User: The target is a putative peptidoglycan binding domain-containing protein from Micromonosporaceae.

Target sequence: MPTQAQLLAESYWSREIVTPEVDWLGDELCRRAGRPRTAFGSKGNTAHLRGAHRSQEWIKRSQYCTSRTYTVQSGLTAEQERHIAGVDFTPGAWGTASNRALMVAQTRRLVEALKSGRLAGVREVIGTLDGRTVVGTRSDSSTFSSDSSHLDHWHLTLDRRRCRDQPLMGRIVAIALGDDHQEDELFCKFGDTGPAVKLLQYRLHNCGFAAQLGGVDGSYGDKTAAALKAAMASIGVTDDGRTYGPEEMMRMDIIVARRYGGGQGTQGPKGDPGPQGPTGAQGPAGPPGNVTVGDVIDEIAQRLTT

Starting minibinder sequence: MKLSRSEREFFRRSDPEILELLEKADSENPRDRLILSQAARLVAFVEQQPEFRGMTFEEQMERI

A model of the two together, with the target as the first chain:
């Protein structure tokens, strides 16, 4: 294990670039969330002996790097090889229930955007979709496990070619924090009518809640709300069933995969929630993860969304 | 969104109102991407169940 002094002594340290655009991302996330600037981390330290919190140049050549392949990209310019492309953000106070709620909300928004192509230029998001387990999601929709520190901060890996992409940084802030698009986050809600409501109702039937639902009529009334509430309760989530947005969508994906997916029972990585770590990652977990609910659905859905 | 011929026929037989919604959807609009993604999940559900192949939504739901 290298010391911080040994890392600082390497020529790679002073050559690494945190771009002004990545700095802006950190400044803006912290400003909007009312968090100290230390809630955002980018350039790595002794806790980051592999991955995008260090430059690709460092990954390829330093004796202290523990993986020569993780986050490595082909076709980079010499400057891009020096870019720090990993970022962490702690949305609220580490280890609190309120932070866990923020983590679930922000991870879900980032993952949905990643899977839907709204975050072109982001390669990975690691966080929690349920507040109990950690999942990493790649831009190709594959998933992987990671350590339990990601219950309290999310991690995002940029394409090293995009570390100067100011519009991308703005999209990350808007998506993670859910601003300006609150109506766009809700797919439909109690009182709505029309074919968008039918999409929810068909999915509720597929999840096994036809008895509560009473039919697919395109009207989001008491029965639809009761069915969605029951669906959320079936996976341990308290929800009033009166709003249907990205969070409910992802939870329904879990229900469908558990009910009908072969070999996809659970998303329980080995990294149980541990004691709260310091700000910043405790070294990313290995890349191999189990096939998840999202992986199966996203592979098929790409044919309909692209 | 680019629906295949069989996907278009599936929605037309199952619920023409949904097909109309999907054909109006603009994949560059964030809300319309959610509409498209929800429809994709419905198709994927049918395609992953061999006994449901060729069924409309209503036929599928009667089996569930």
């Amino acid at each position: 294990m290298p010391t911080q002094a040994q890392l600082l002594a390497e020529s790679y340290w002073s050559r690494e670039i945190v771009t002004p655009e990545v700095d802006w991302l950190g400044d803006e996330l912290c400003r909007r969330a009312g968090r100290p600037r230390t809630a955002f981390g980018s350039k790595g330290n002794t806790a980051h002996l592999r991955g995008a919190h260090r430059s690709q140049e460092w990954i390829k050549r330093s004796q202290y790097c523990t993986s020569r392949t993780y986050t490595v990209q082909s076709g980079l310019t010499a400057e891009q090889e020096r870019h720090i492309a990993g970022v962490d953000f702690t949305p609220g106070a580490w280890g609190t229930a309120s932070n866990r709620a923020l983590m679930v909300a922000q991870t879900r928004r980032l993952v949905e955007a990643l899977k839907s192509g709204r975050l072109a230029g982001v390669r990975e998001v690691i966080g929690t979709l349920d507040g109990r387990t950690v999942v990493g999601t790649r831009s190709d929709s594959s998933t992987f496990s990671s350590d339990s520190s990601h219950l309290d901060h999310w991690h995002l890996t940029l394409d090293r070619r995009r570390c100067r992409d100011q519009p991308l940084m703005g999209r990350i802030v808007a998506i993670a924090l859910g601003d300006d698009h609150q109506e766009d986050e809700l797919f439909c809600k109690f009182g709505d009518t029309g074919p968008a409501v039918k999409l929810l109702q068909y999915r509720l039937h597929n999840c096994g809640f036809a008895a509560q639902l009473g039919g697919v009529d395109g009207s989001y009334g008491d029965k639809t709300a009761a069915a969605l509430k029951a669906a959320m309760a079936s996976i341990g989530v308290t929800d009033d069933g009166r709003t249907y947005g990205p969070e409910e969508m992802m939870r329904m994906d879990i229900i469908v995969a558990r009910r009908y997916g072969g070999g996809q029972g659970t998303q329980g990585p080995k990294g149980d929630p541990g004691p709260q770590g310091p700000t910043g990652a405790q070294g990313p977990a290995g890349p191999p993860g189990n096939v998840t609910v999202g992986d199966v659905i996203d592979e098929i859905a790409q044919r309909l969304t692209t | 969104m680019k629906l295949s011929r069989s996907e278009r026929e599936f929605f037309r037989r199952s619920d023409p109102e949904i097909l109309e919604l999907l054909e109006k959807a603009d994949s560059e609009n964030p809300r319309d991407r959610l509409i498209l993604s929800q429809a994709a999940r419905l198709v994927a559900f049918v395609e992953q169940q061999p006994e449901f192949r060729g069924m409309t939504f209503e036929e599928q739901m009667e089996r569930i």

All structures and effects here are computed predictions, not measurements, and real binding may differ. With the starting binder as the reference, what does E17P/F45Y do?

Expert: It is predicted to diminish binding sharply. In the reference, binder Glu17 forms a salt bridge with target Lys198, and binder Phe45 rests against target Asn206 and Tyr260. The new design cannot be placed reliably. Proline removes the charge and may strain helix 2, though tyrosine could also contribute.

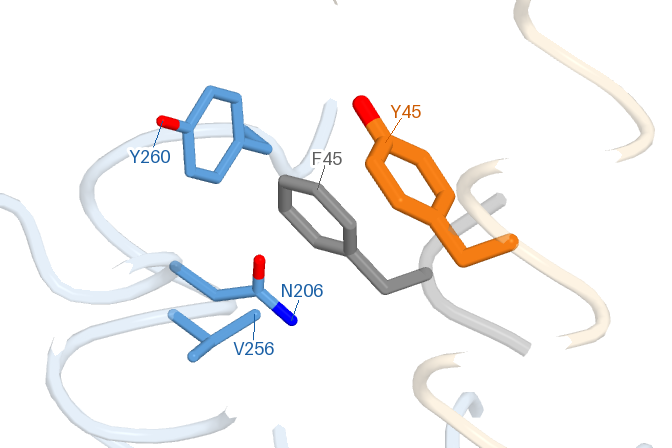
F45Y is overlaid on the reference pose, with the old side chain gray, the new one orange, and target Asn206, Val256 and Tyr260 blue. Here and below, any dashes link polar atoms that lie close in one sampled model; some don't hold up in repeat predictions, and the text doesn't count them.

User: What about Q38M/A39E?

Expert: This pair is predicted to greatly diminish binding, leaving no dependable pose. Binder Gln38 originally hydrogen-bonds to target Arg203 and Tyr244, while binder Ala39 grazes target Leu199. A charge beside that leucine may be costly, but the two effects cannot be separated here.

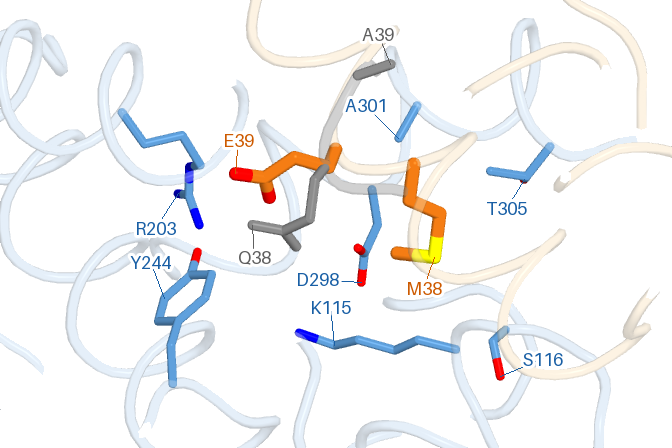
Q38M/A39E is overlaid on the reference pose near target Arg203 and Tyr244.

User: How does R41T/L42F fare?

Expert: Binding is predicted to diminish steeply. Binder Arg41 pairs with target Asp253, and binder Leu42 fits among target Leu199, Tyr202 and Arg203. Threonine cannot make that salt bridge and phenylalanine may crowd the site, which could explain why no clear pose emerges.

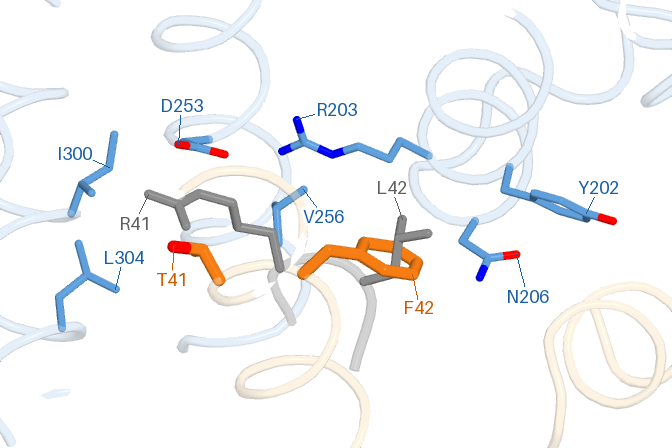
R41T/L42F appears with target Tyr202, Arg203 and Asp253.

User: And L34V/M61L?

Expert: The design is predicted to diminish binding considerably, and it docks differently. Binder Val34 still meets target Phe187 and Met249, but binder Leu61 loses methionine's contacts with target Tyr202, His205 and Val216. Methionine's reach may matter, although either change could move the binder.

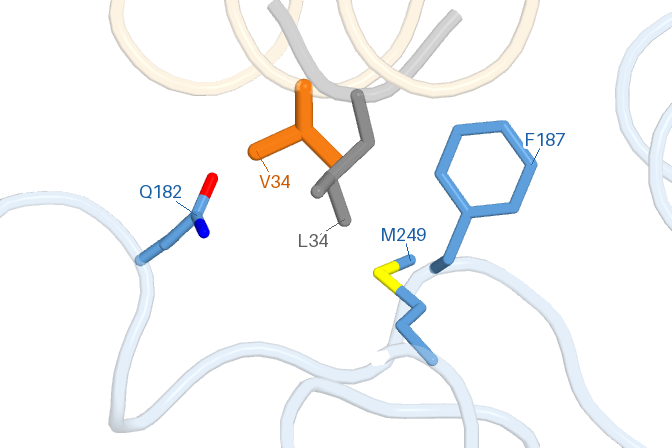
L34V is shown in the new pose with target Phe187 and Met249.

User: What happens with R31E/R33V?

Expert: Predicted binding is greatly diminished, and the placement becomes uncertain. Binder Arg31 hydrogen-bonds to the backbone of target Leu186 and Phe187, whereas binder Arg33 has no lasting contact. Glutamate cannot donate those bonds, making R31E the likelier cause.

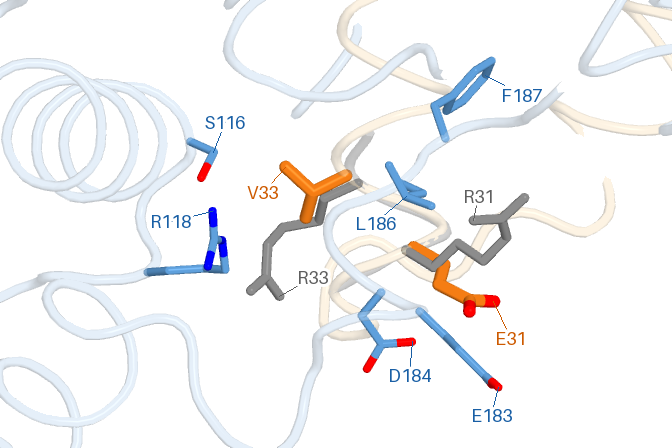
R31E/R33V is overlaid on the reference pose near target Asp184, Leu186 and Phe187.

User: What does K2S/L34Q do?

Expert: It is predicted to diminish binding severely, with no reliable pose. Binder Lys2 only brushes target Arg303, but binder Leu34 lies against target Phe187 and Met249. A polar amide probably suits that greasy patch less well.

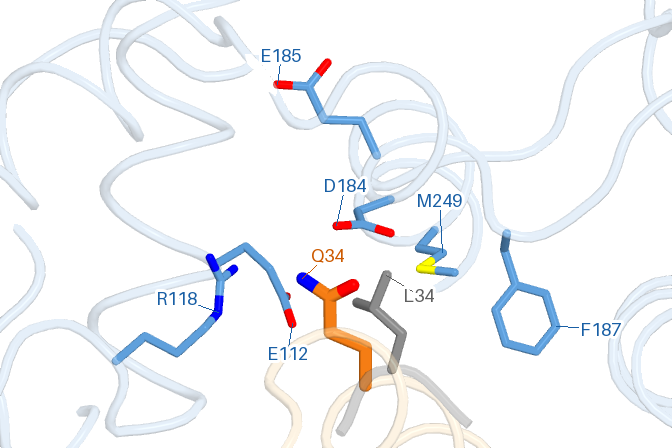
L34Q is overlaid on the reference pose beside target Phe187 and Met249.

User: How about E17W/I64H?

Expert: These changes are predicted to strongly diminish binding. Tryptophan cannot keep binder Glu17's salt bridge to target Lys198, and histidine replaces the nonpolar binder Ile64 beside target His205 and Asn206. Either could matter, and the new contacts are too uncertain to tell.

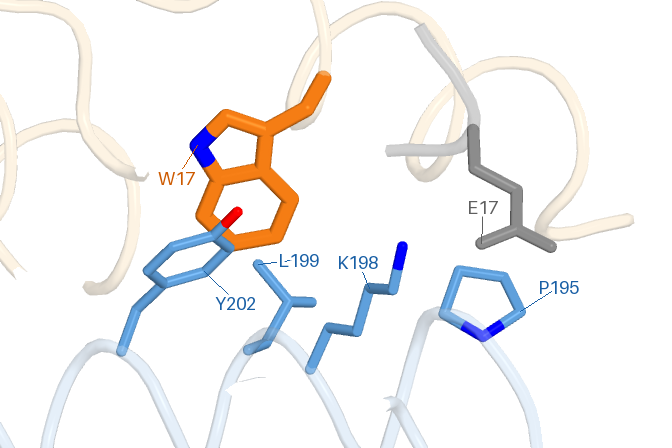
E17W is overlaid on the reference pose near target Pro195 and Lys198.

User: What comes of L34I/I35V?

Expert: Binding is predicted to diminish sharply, and no settled pose appears. Binder Leu34 and Ile35 both lean on target Phe187 in the reference. The replacements remain hydrophobic, so shape and reach may count around this ring.

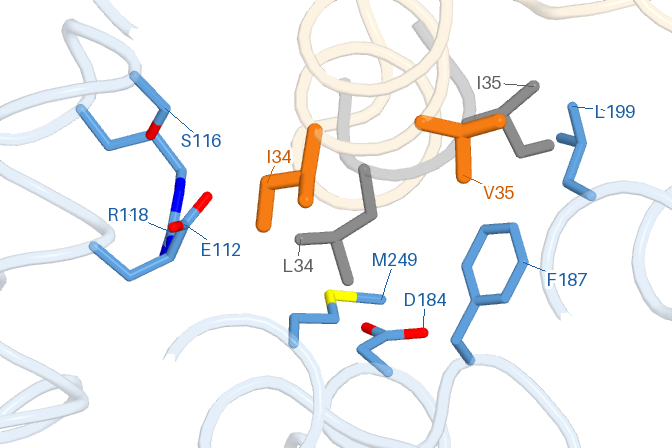
L34I/I35V is overlaid on the reference pose with target Phe187, Leu199 and Met249.

User: And I18Y/R33F?

Expert: This design is predicted to greatly diminish binding and has no trustworthy placement. Binder Ile18 nestles against target Leu199 and Tyr202, where a larger ring may not fit. Binder Arg33 has no stable target contact to lose, but its replacement could act indirectly.

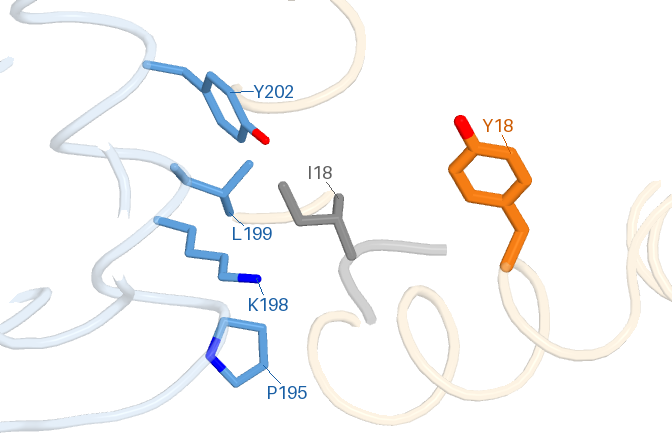
I18Y is overlaid on the reference pose beside target Leu199 and Tyr202.

User: What is the effect of Q38E/R41I?

Expert: Expected binding is heavily diminished, with the pose unresolved. Glutamate puts a charge where binder Gln38 meets target Phe187, Leu199 and Met249, while isoleucine removes binder Arg41's salt bridge to target Asp253. Both are plausible costs.

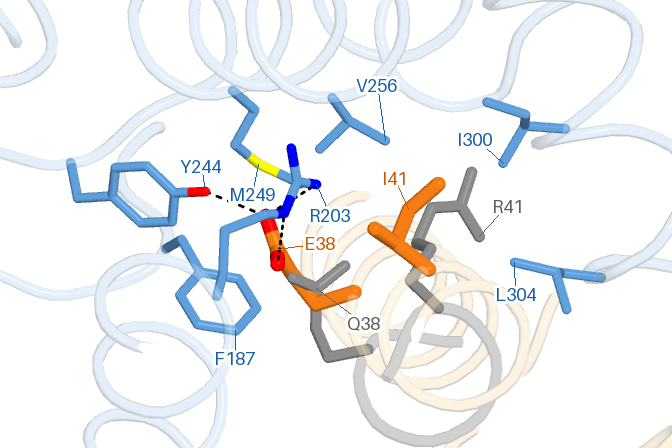
Q38E/R41I appears with target Phe187, Arg203, Tyr244 and Met249.

User: How does A44S/I64L fare?

Expert: It is predicted to boost binding and becomes the reference. The pose shifts, and binder Leu64 meets target Tyr260, whereas isoleucine lay against target His205 and Asn206. Binder Ala44 skimmed target Ile300, and serine has no consistent partner. Leucine against the aromatic ring may help, but neither change is tested alone.

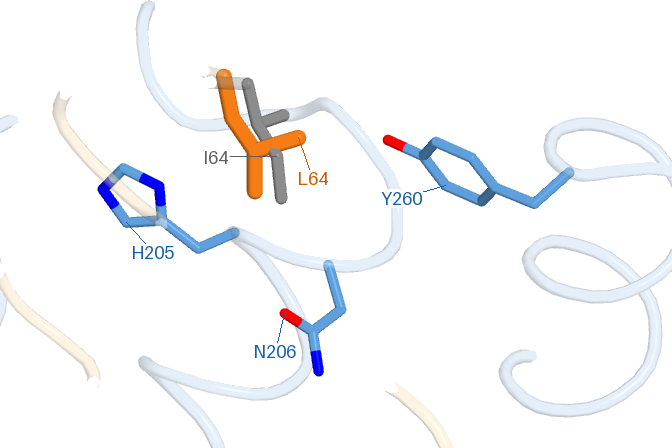
I64L is shown in the new pose with target His205, Asn206 and Tyr260.

User: On that reference, what does Q38A/F45N do?

Expert: Binding is predicted to diminish greatly, in a different pose. Binder Ala38 touches target Phe187 and Leu199 but lacks glutamine's reach to target Arg203, Tyr244 and Met249. Binder Asn45 hydrogen-bonds to target Arg203, yet gives up phenylalanine's contacts with target Asn206 and Tyr260. The smaller side chains probably leave the interface underfilled.

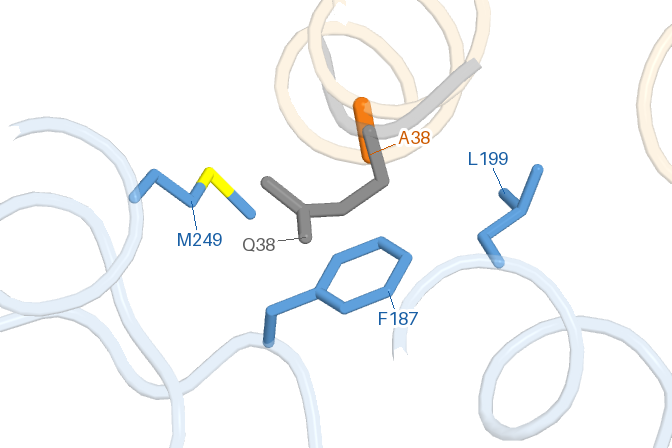
Q38A is shown in the new pose with target Phe187, Leu199 and Met249.

User: What about R41Y/F45L?

Expert: The pair is predicted to diminish binding steeply, leaving no credible pose. Tyrosine cannot reproduce binder Arg41's salt bridge with target Asp253, and leucine may cover target Asn206, Val256 and Tyr260 less fully than binder Phe45 does.

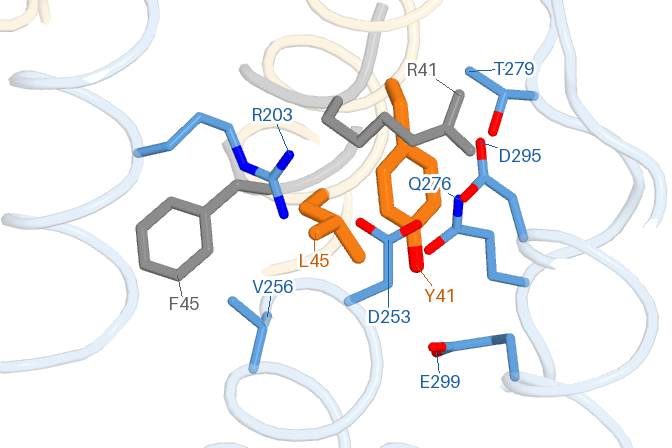
R41Y/F45L is overlaid on the reference pose near target Arg203, Asp253 and Val256.

User: And R33K/Q38Y?

Expert: Predicted binding is sharply diminished. Binder position 33 still has no regular partner. Binder Tyr38 contacts target Phe187, Leu199, Arg203 and Met249, and keeps the hydrogen bond to target Tyr244. The pose shifts, adding contacts elsewhere, but binder Arg41 stops packing against target Arg203 and Asp253. The rigid ring may displace that arginine, though the contacts do not clearly explain so large a loss.

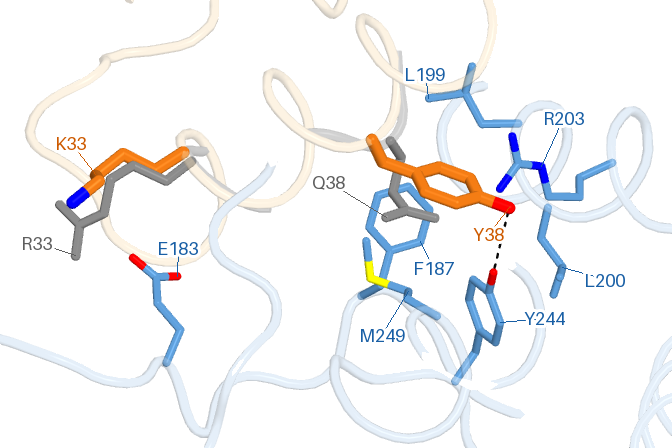
R33K/Q38Y is shown in the new pose with target Phe187, Arg203 and Tyr244.

User: What happens with E7P/E17V?

Expert: It is predicted to diminish binding substantially. Binder Val17 stays against target Pro195 but loses the salt bridge to target Lys198, while a shift brings binder Leu36 onto target Ile297. Binder position 7 has no persistent contact before or after. The lost charge pair, or proline disturbing helix 1, could be responsible.

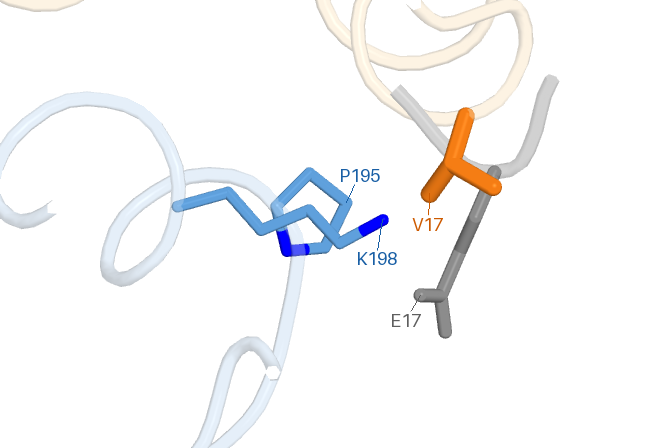
E17V appears beside target Pro195 and Lys198.

User: How about S27P/Q38M?

Expert: This design is predicted to boost binding, and both changes pass into the reference. Binder Met38 trades glutamine's hydrogen bonds for packing across target Phe187, Leu199, Arg203, Tyr244 and Met249. In the shifted pose, binder Leu42 regains target Leu199. Flexible methionine may fill this pocket well, although binder Pro27, which like serine has no steady partner, could help by stiffening its loop. The earlier loss with Q38M/A39E may therefore reflect A39E or the different background.

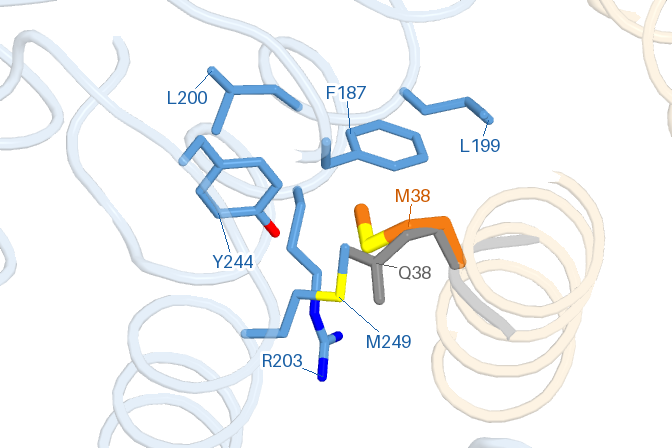
Q38M is shown in the new pose with target Phe187, Leu199, Arg203, Tyr244 and Met249.

User: What does S6R/K24R do?

Expert: Predicted binding is essentially unchanged, so the reference stays. Neither binder position engages the target consistently, before or after, which probably explains the tolerance.

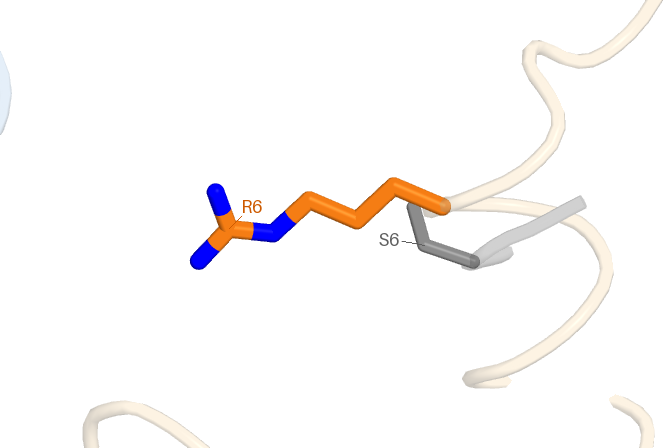
S6R is shown with no target residue near enough to draw.

User: Which design is best overall?

Expert: The one carrying S27P/Q38M/A44S/I64L, which is predicted to boost binding greatly over the start and has a confidently modelled interface. In this complex, binder Ser44 hydrogen-bonds to the backbone of target Ser142, binder Gln48 bonds to target Thr143, and binder Leu64 rests on target His205.

Its sequence is: MKLSRSEREFFRRSDPEILELLEKADPENPRDRLILSMAARLVSFVEQQPEFRGMTFEEQMERL

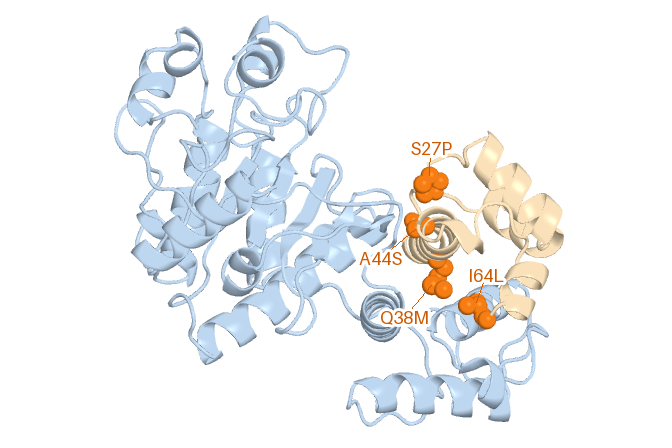
The whole complex shows the target in pale blue and the binder in pale orange, with side chains that differ from the start as orange spheres.

User: What does this target want from a binder?

Expert: The predictions favor a closely fitted, largely hydrophobic face on helix 3, though paired changes make each position's role an inference. Binder Leu34 and Ile35 cover target Phe187, a long, flexible Met38 spans the pocket around target Leu199 and Met249, and binder Ile18 and Leu42 meet target Leu199 and Tyr202. Further along, the binder's aromatic Phe45 lies against target Val256 and Tyr260, and its nonpolar Met61 and Leu64 reach target His205.

Around that core, they favor acidic binder residues at 15 and 17 facing target Lys198, binder Arg41 facing target Asp253, and a donor such as binder Arg31 for the backbone of target Phe187. They argue against removing those charges, placing acids at binder positions 38 or 39, adding rings at 18, 38 or 42, and shortening or reshaping the side chains at 34, 35, 45 and 61.